# Refining a nanobody against a DUF177 protein

The target is a DUF177 domain-containing protein from Nitrospirota.

Target sequence: MKIIVSKIPKEGIEIHSSVDATGLNIDSSDFILNDNVHIDALINKDGDIFFVDGSIKTVIQVTCSRCAMDFPYPVYTVFHCHEEPVSSANKDMDMALKRGDMDVDHYAGDEVEINNLFREQLILAVPMYPLCRPDCPGLCLICGHNLNNGNCGCKKEDADNPFAVIKKLFE

Starting nanobody: QLQLVESGGGLVQAGGSLRLSCTASGSSKVMGWFRQGPGKEREFVAVISLSDGSTYYVDSVKGRFTISRDNAKNTLYLQMNSLKSEDTAVYYCAAIVEPGGGLFYYWGKGTRVTVSS

The target site combines a hydrophobic helical patch (P162, F163, V165, I166, L169 and F170), a stretch offering hydrogen bonds around S65 and R66, and a loop bearing M128, Y129 and L131. Numbering is sequential along each chain and follows no antibody scheme. All structures and binding outcomes here are computed predictions, not measurements.

Each variant is built from, and compared with, the baseline: the best design so far.

## 1. S49W and E98I

The modeled complex suggests that S49W with E98I loosens binding. In the baseline, binder S49 rests against target L169, and binder E98 against target F170. Tryptophan may be too bulky beside the helix, but the variant has no reliable pose to check this against.

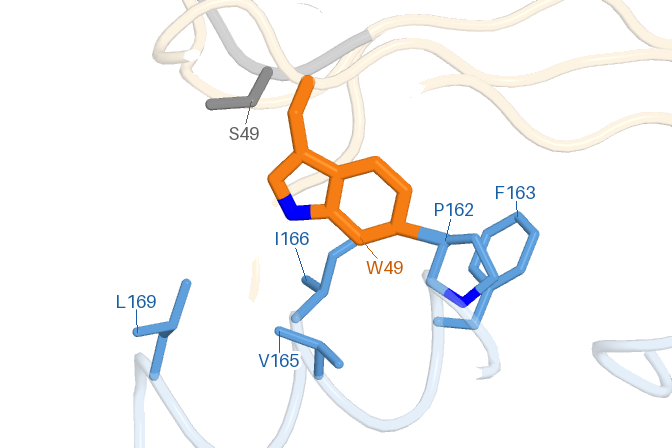
S49W is shown with the old side chain in gray, the new in orange, and target residues including I166 and L169 in blue. Only one of the repeated predictions is pictured each time, with dashes for its possible hydrogen bonds; some don't hold up in repeat predictions, and the text doesn't count them.

## 2. Y105H and Y106F

The predicted binding verdict on Y105H with Y106F: greatly worsened. Baseline Y105 hydrogen-bonds through its backbone to target S65 and lies against S65 and R66, while Y106 meets target M128 and Y129. One ring shrinks and the other loses its hydroxyl; with the new pose uncertain, either could be responsible.

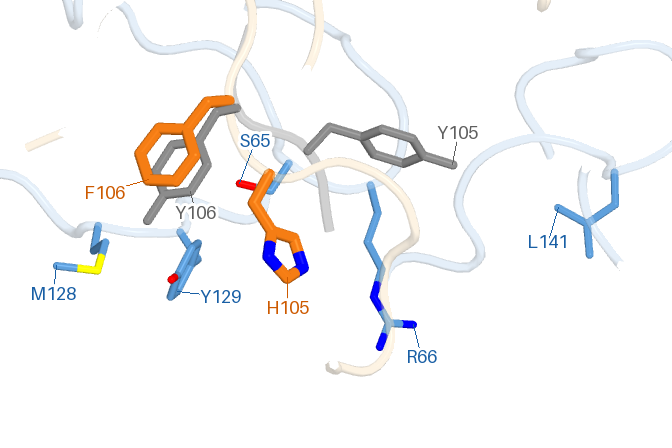
Y105H and Y106F appear with target S65, R66, M128 and Y129.

## 3. Y56F and L103V

The Y56F/L103V variant is predicted to be a roughly equivalent binder, so the baseline stays. F56 keeps the tyrosine's contacts with target P162 and V165 and adds D160 and N161. The shorter V103 retains the backbone hydrogen bond to target R66 but loses L141, F163, I166 and F170, and binder K29 also parts from F170. Gains and losses may cancel.

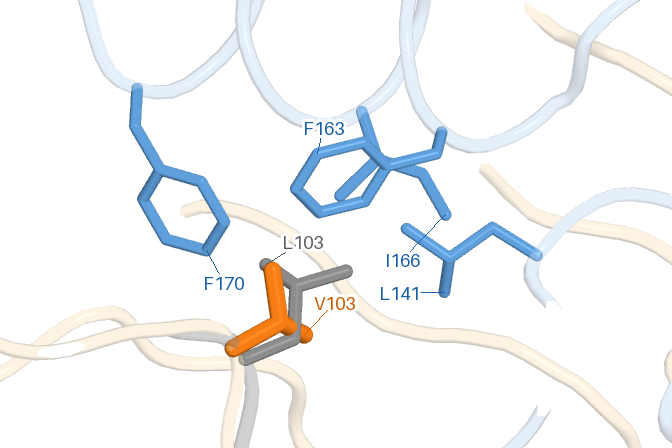
L103V appears with target L141, F163, I166 and F170.

## 4. Y105Q and Y106V

The Y105Q/Y106V mutant is expected to bind far less avidly than the baseline. It cannot be placed reliably on the target. Flexible glutamine and small valine probably substitute poorly for the broad rings that lie against target R66 and Y129.

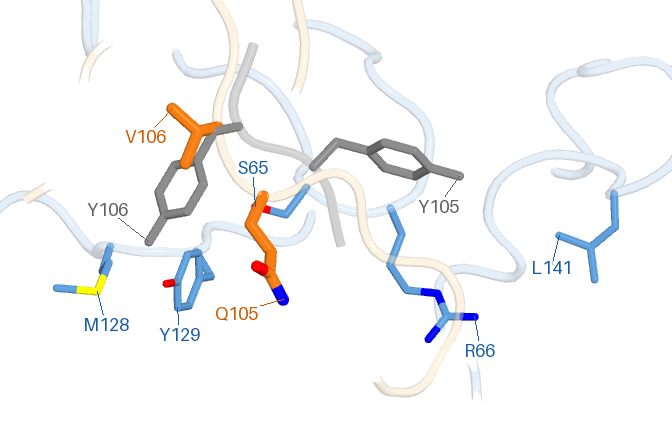
Y105Q and Y106V appear with target S65, R66, M128 and Y129.

## 5. L103Y and Y105N

The modeled interface after L103Y and Y105N is plausibly much less stable. Tyrosine may crowd the hydrophobic space that binder L103 occupies among target L141, F163, I166 and F170, while asparagine removes the ring beside target R66. No dependable pose emerges to test either idea.

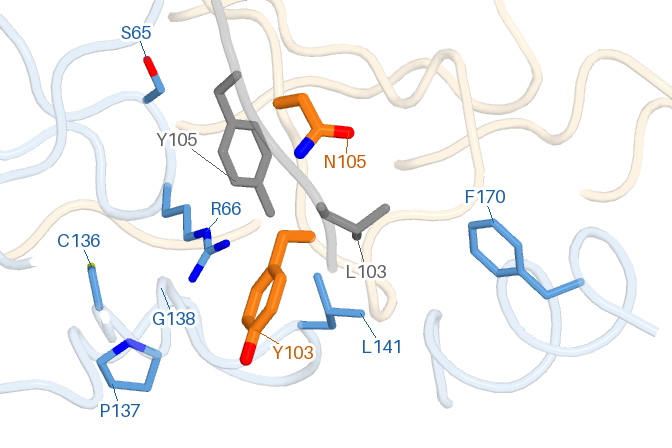
L103Y and Y105N appear with target S65, R66, L141 and F170.

## 6. S49W and G102Q

Modeling suggests that S49W with G102Q loosens binding, leaving the pose unresolved. Baseline G102 only grazes target R66, though glycine's flexibility could matter to the binder's loop. Both variants containing S49W fare worse, which hints at crowding near target L169 without isolating it.

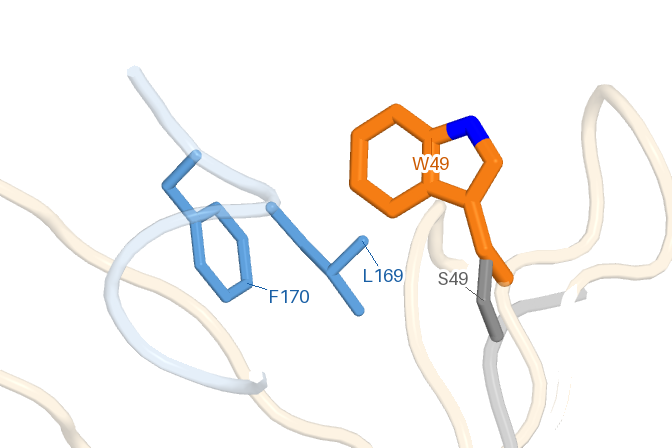
S49W appears with target L169 and F170.

## 7. Y105S and Y106W

The computed binding verdict on Y105S with Y106W: worsened. Serine gives up the ring beside target S65 and R66, and tryptophan enlarges the one beside M128 and Y129. The setback is milder than in the earlier replacements of this pair, but no trustworthy contacts explain why.

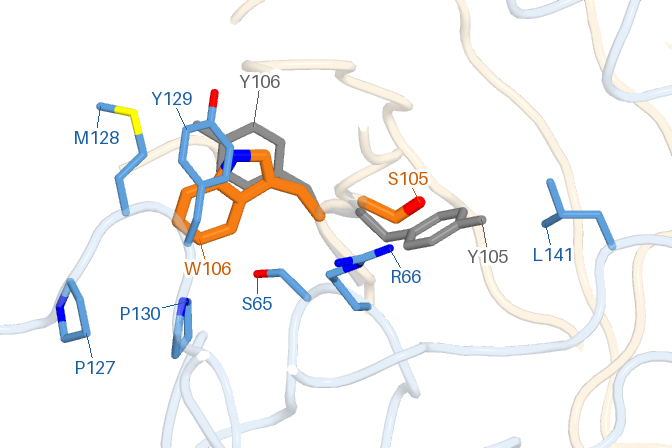
Y105S and Y106W appear with target S65, R66, M128 and Y129.

## 8. V30W and I96F

Set against the baseline, the V30W/I96F variant is a weaker predicted binder. Baseline V30 touches target L169 and F170, and I96 touches target I166 and F170. Large aromatic rings may overfill this space despite being hydrophobic, although the variant's placement is too uncertain to tell.

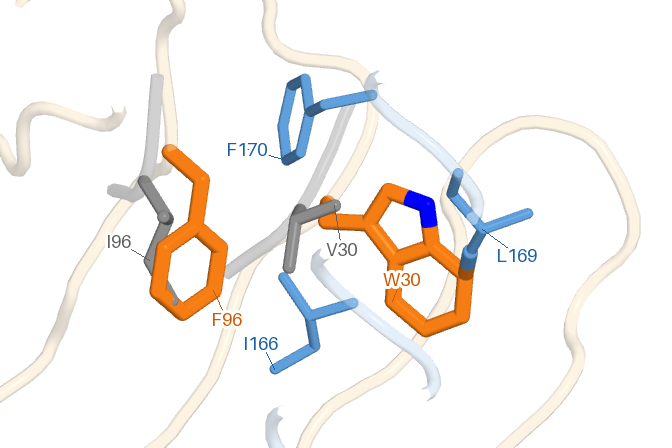
V30W and I96F appear with target I166, L169 and F170.

## 9. I96R and Y106F

The I96R/Y106F mutant should, by prediction, bind much less avidly, and it finds no convincing pose. Arginine brings a charge to a position facing hydrophobic target I166 and F170, where burial would probably be costly. The hydroxyl lost from binder Y106 may also contribute.

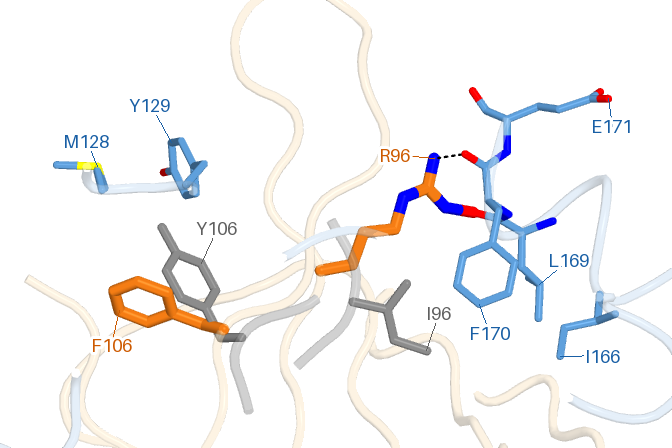
I96R and Y106F appear with target M128, Y129, I166 and F170.

## 10. V47Y and F104V

The computed interface after V47Y and F104V is about as stable as before, and neither replacement is kept. Y47 touches target I166 as valine does. V104 keeps target R66 and Y129 but trades L131 for S65. Binder G101 gains a backbone hydrogen bond to R66, while binder S49 and I96 lose target L169 and F170, respectively. These exchanges seem to balance.

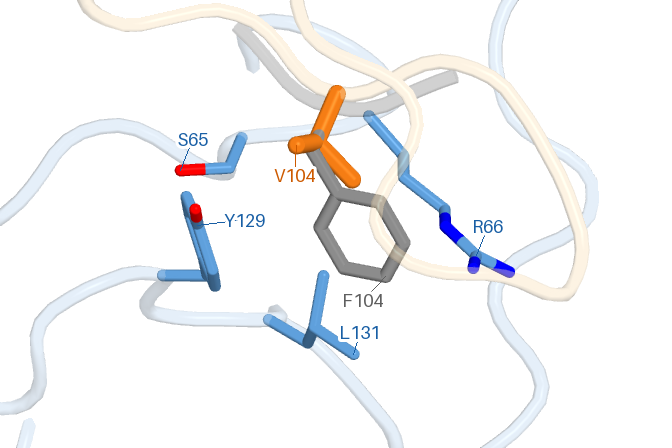
F104V appears with target S65, R66, Y129 and L131.

## 11. V97G and L103Y

Modeling suggests that V97G with L103Y loosens binding sharply, with no clear pose. Glycine removes the side chain that meets target Y129 and may slacken the binder's loop. L103Y again accompanies a large loss, consistent with limited room beside the target helix, though it is not tested alone.

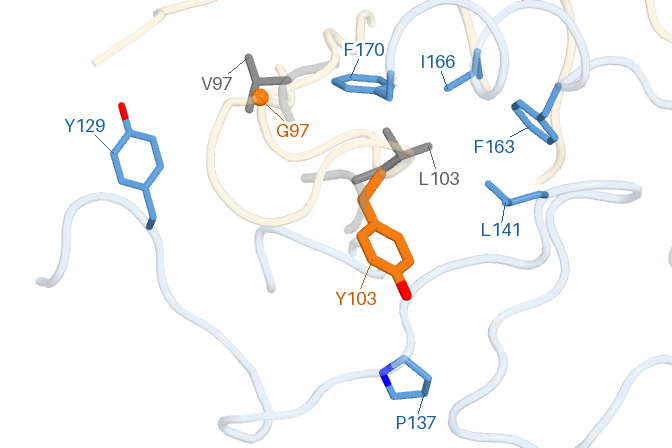
V97G and L103Y appear with target Y129, L141, F163, I166 and F170.

## 12. V47I and I96V

The predicted binding verdict on V47I with I96V: steady, leaving the baseline in place. The longer I47 adds target F163 to I166, while the shorter V96 loses I166 but keeps F170. Binder V30 shifts from target L169 to I166, and S49 also loses L169. Modest size changes appear simply to redistribute the hydrophobic packing.

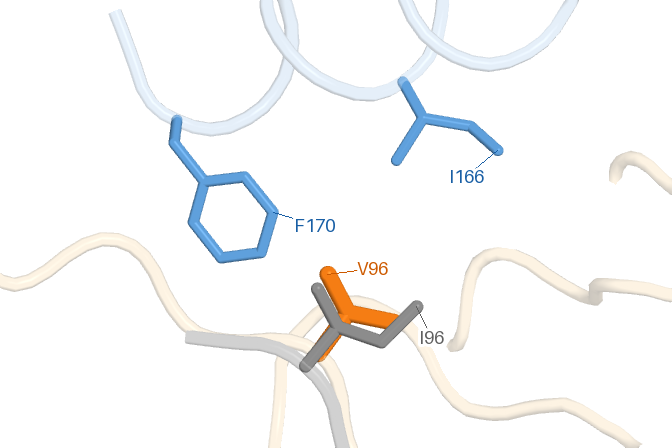
I96V appears with target I166 and F170.

## 13. K29Q and V97I

The K29Q/V97I variant is predicted to be a stronger binder and becomes the baseline. Both positions keep their partners: Q29 meets target F170, and I97 meets target Y129. Elsewhere, binder F44 gains target I166, and binder Y106 forms a hydrogen bond to target D30. Removing a charge near F170 or adding bulk against Y129 may help seat the binder, but the effects cannot be separated.

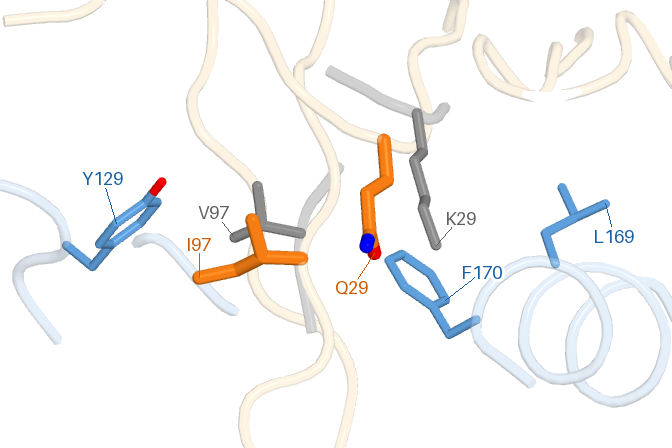
K29Q and V97I appear with target Y129, L169 and F170.

## 14. E98L and F104Y

The E98L/F104Y mutant is expected to bind far more avidly, and both replacements join the baseline. L98 keeps target F170 and adds K167, whose long hydrocarbon stem can pack against leucine. Y104 retains target R66, Y129 and L131, while binder L103 loses F170. Exchanging a charge for a hydrophobic side chain beside F170 is a plausible explanation, although the new hydroxyl at 104 could share the credit.

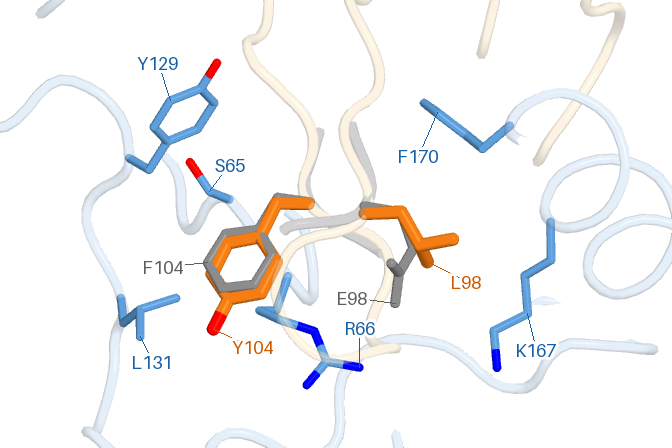
E98L and F104Y appear with target R66, Y129, L131, K167 and F170.

## 15. V30Y and L98E

The predicted interface after V30Y and L98E is much less stable. Baseline V30 meets target L169 and F170, and L98 meets target K167 and F170; neither replacement holds a consistent contact. Binder V47 and S49 also lose L169, and Y106 loses target M128. Extra bulk, the restored charge, or both may disturb packing against the helix.

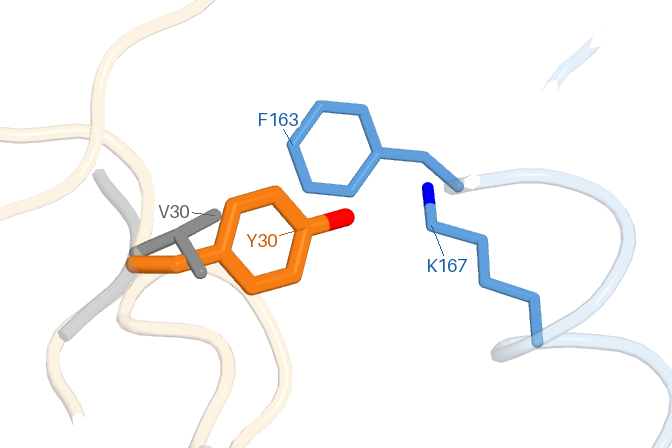
V30Y appears with target F163 and K167, with the old binder overlaid on the new pose.

## 16. Q29L and L103T

The modeled complex suggests that Q29L with L103T greatly loosens binding. Q29 only brushes target L169 and F170, and L29 just skims L169. T103 keeps the backbone hydrogen bond to target R66 but loses F163 and I166, while binder Y104 loses target Y129. Similarly sized valine is tolerated in variant 3, so lost packing alone is an incomplete explanation. Threonine's polarity or the different accompanying replacements may matter.

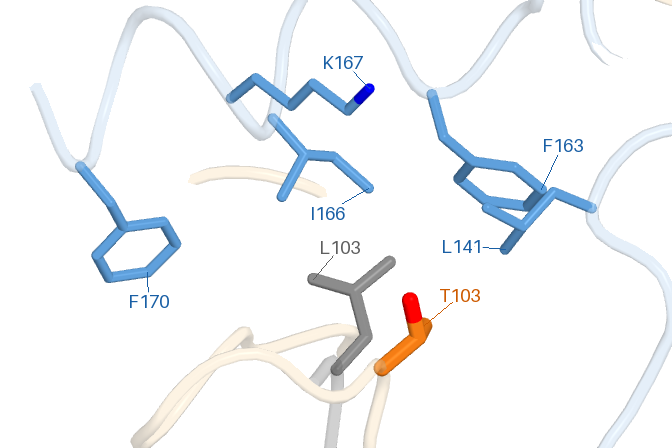
L103T appears with target L141, F163, I166 and F170.

## The best design

Variant 14 is the best overall, carrying K29Q, V97I, E98L and F104Y. It is predicted to bind far better than the starting nanobody, with moderate confidence in the modeled interface.

Final sequence: QLQLVESGGGLVQAGGSLRLSCTASGSSQVMGWFRQGPGKEREFVAVISLSDGSTYYVDSVKGRFTISRDNAKNTLYLQMNSLKSEDTAVYYCAAIILPGGGLYYYWGKGTRVTVSS

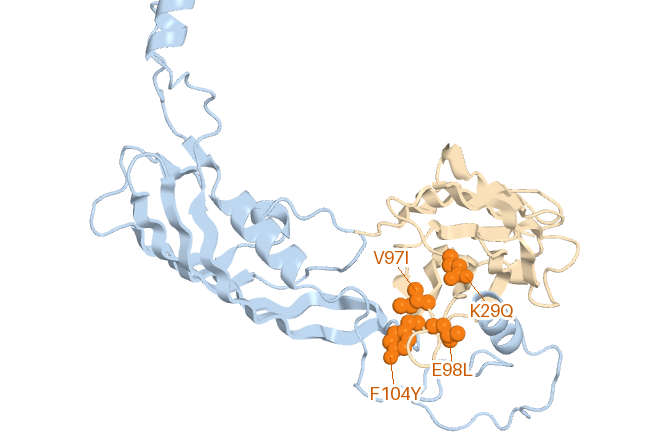
The whole final complex shows the target in pale blue, the binder in pale orange, and the replaced side chains as orange spheres.

## What this target wants

Against the target's helical patch, the predictions favor medium-sized hydrophobic side chains: binder V30, I96, L98 and L103, supported by F44, V47 and Y56. Small S49 and neutral Q29 lie alongside. At target S65 and R66, they favor backbone hydrogen bonds from binder Y105 and L103. Around target M128, Y129 and L131, they favor binder I97 and the rings of Y104 and Y106, with Y106 also hydrogen-bonding to target D30. Binder positions 47, 56 and 104 appear to tolerate some variation.

The predictions disfavor large aromatics at binder positions 30, 49, 96 and 103, charge at 96 or 98, threonine at 103, glycine at 97, and replacing Y105 or Y106. Because the replacements all come in pairs, each single-position preference remains an inference.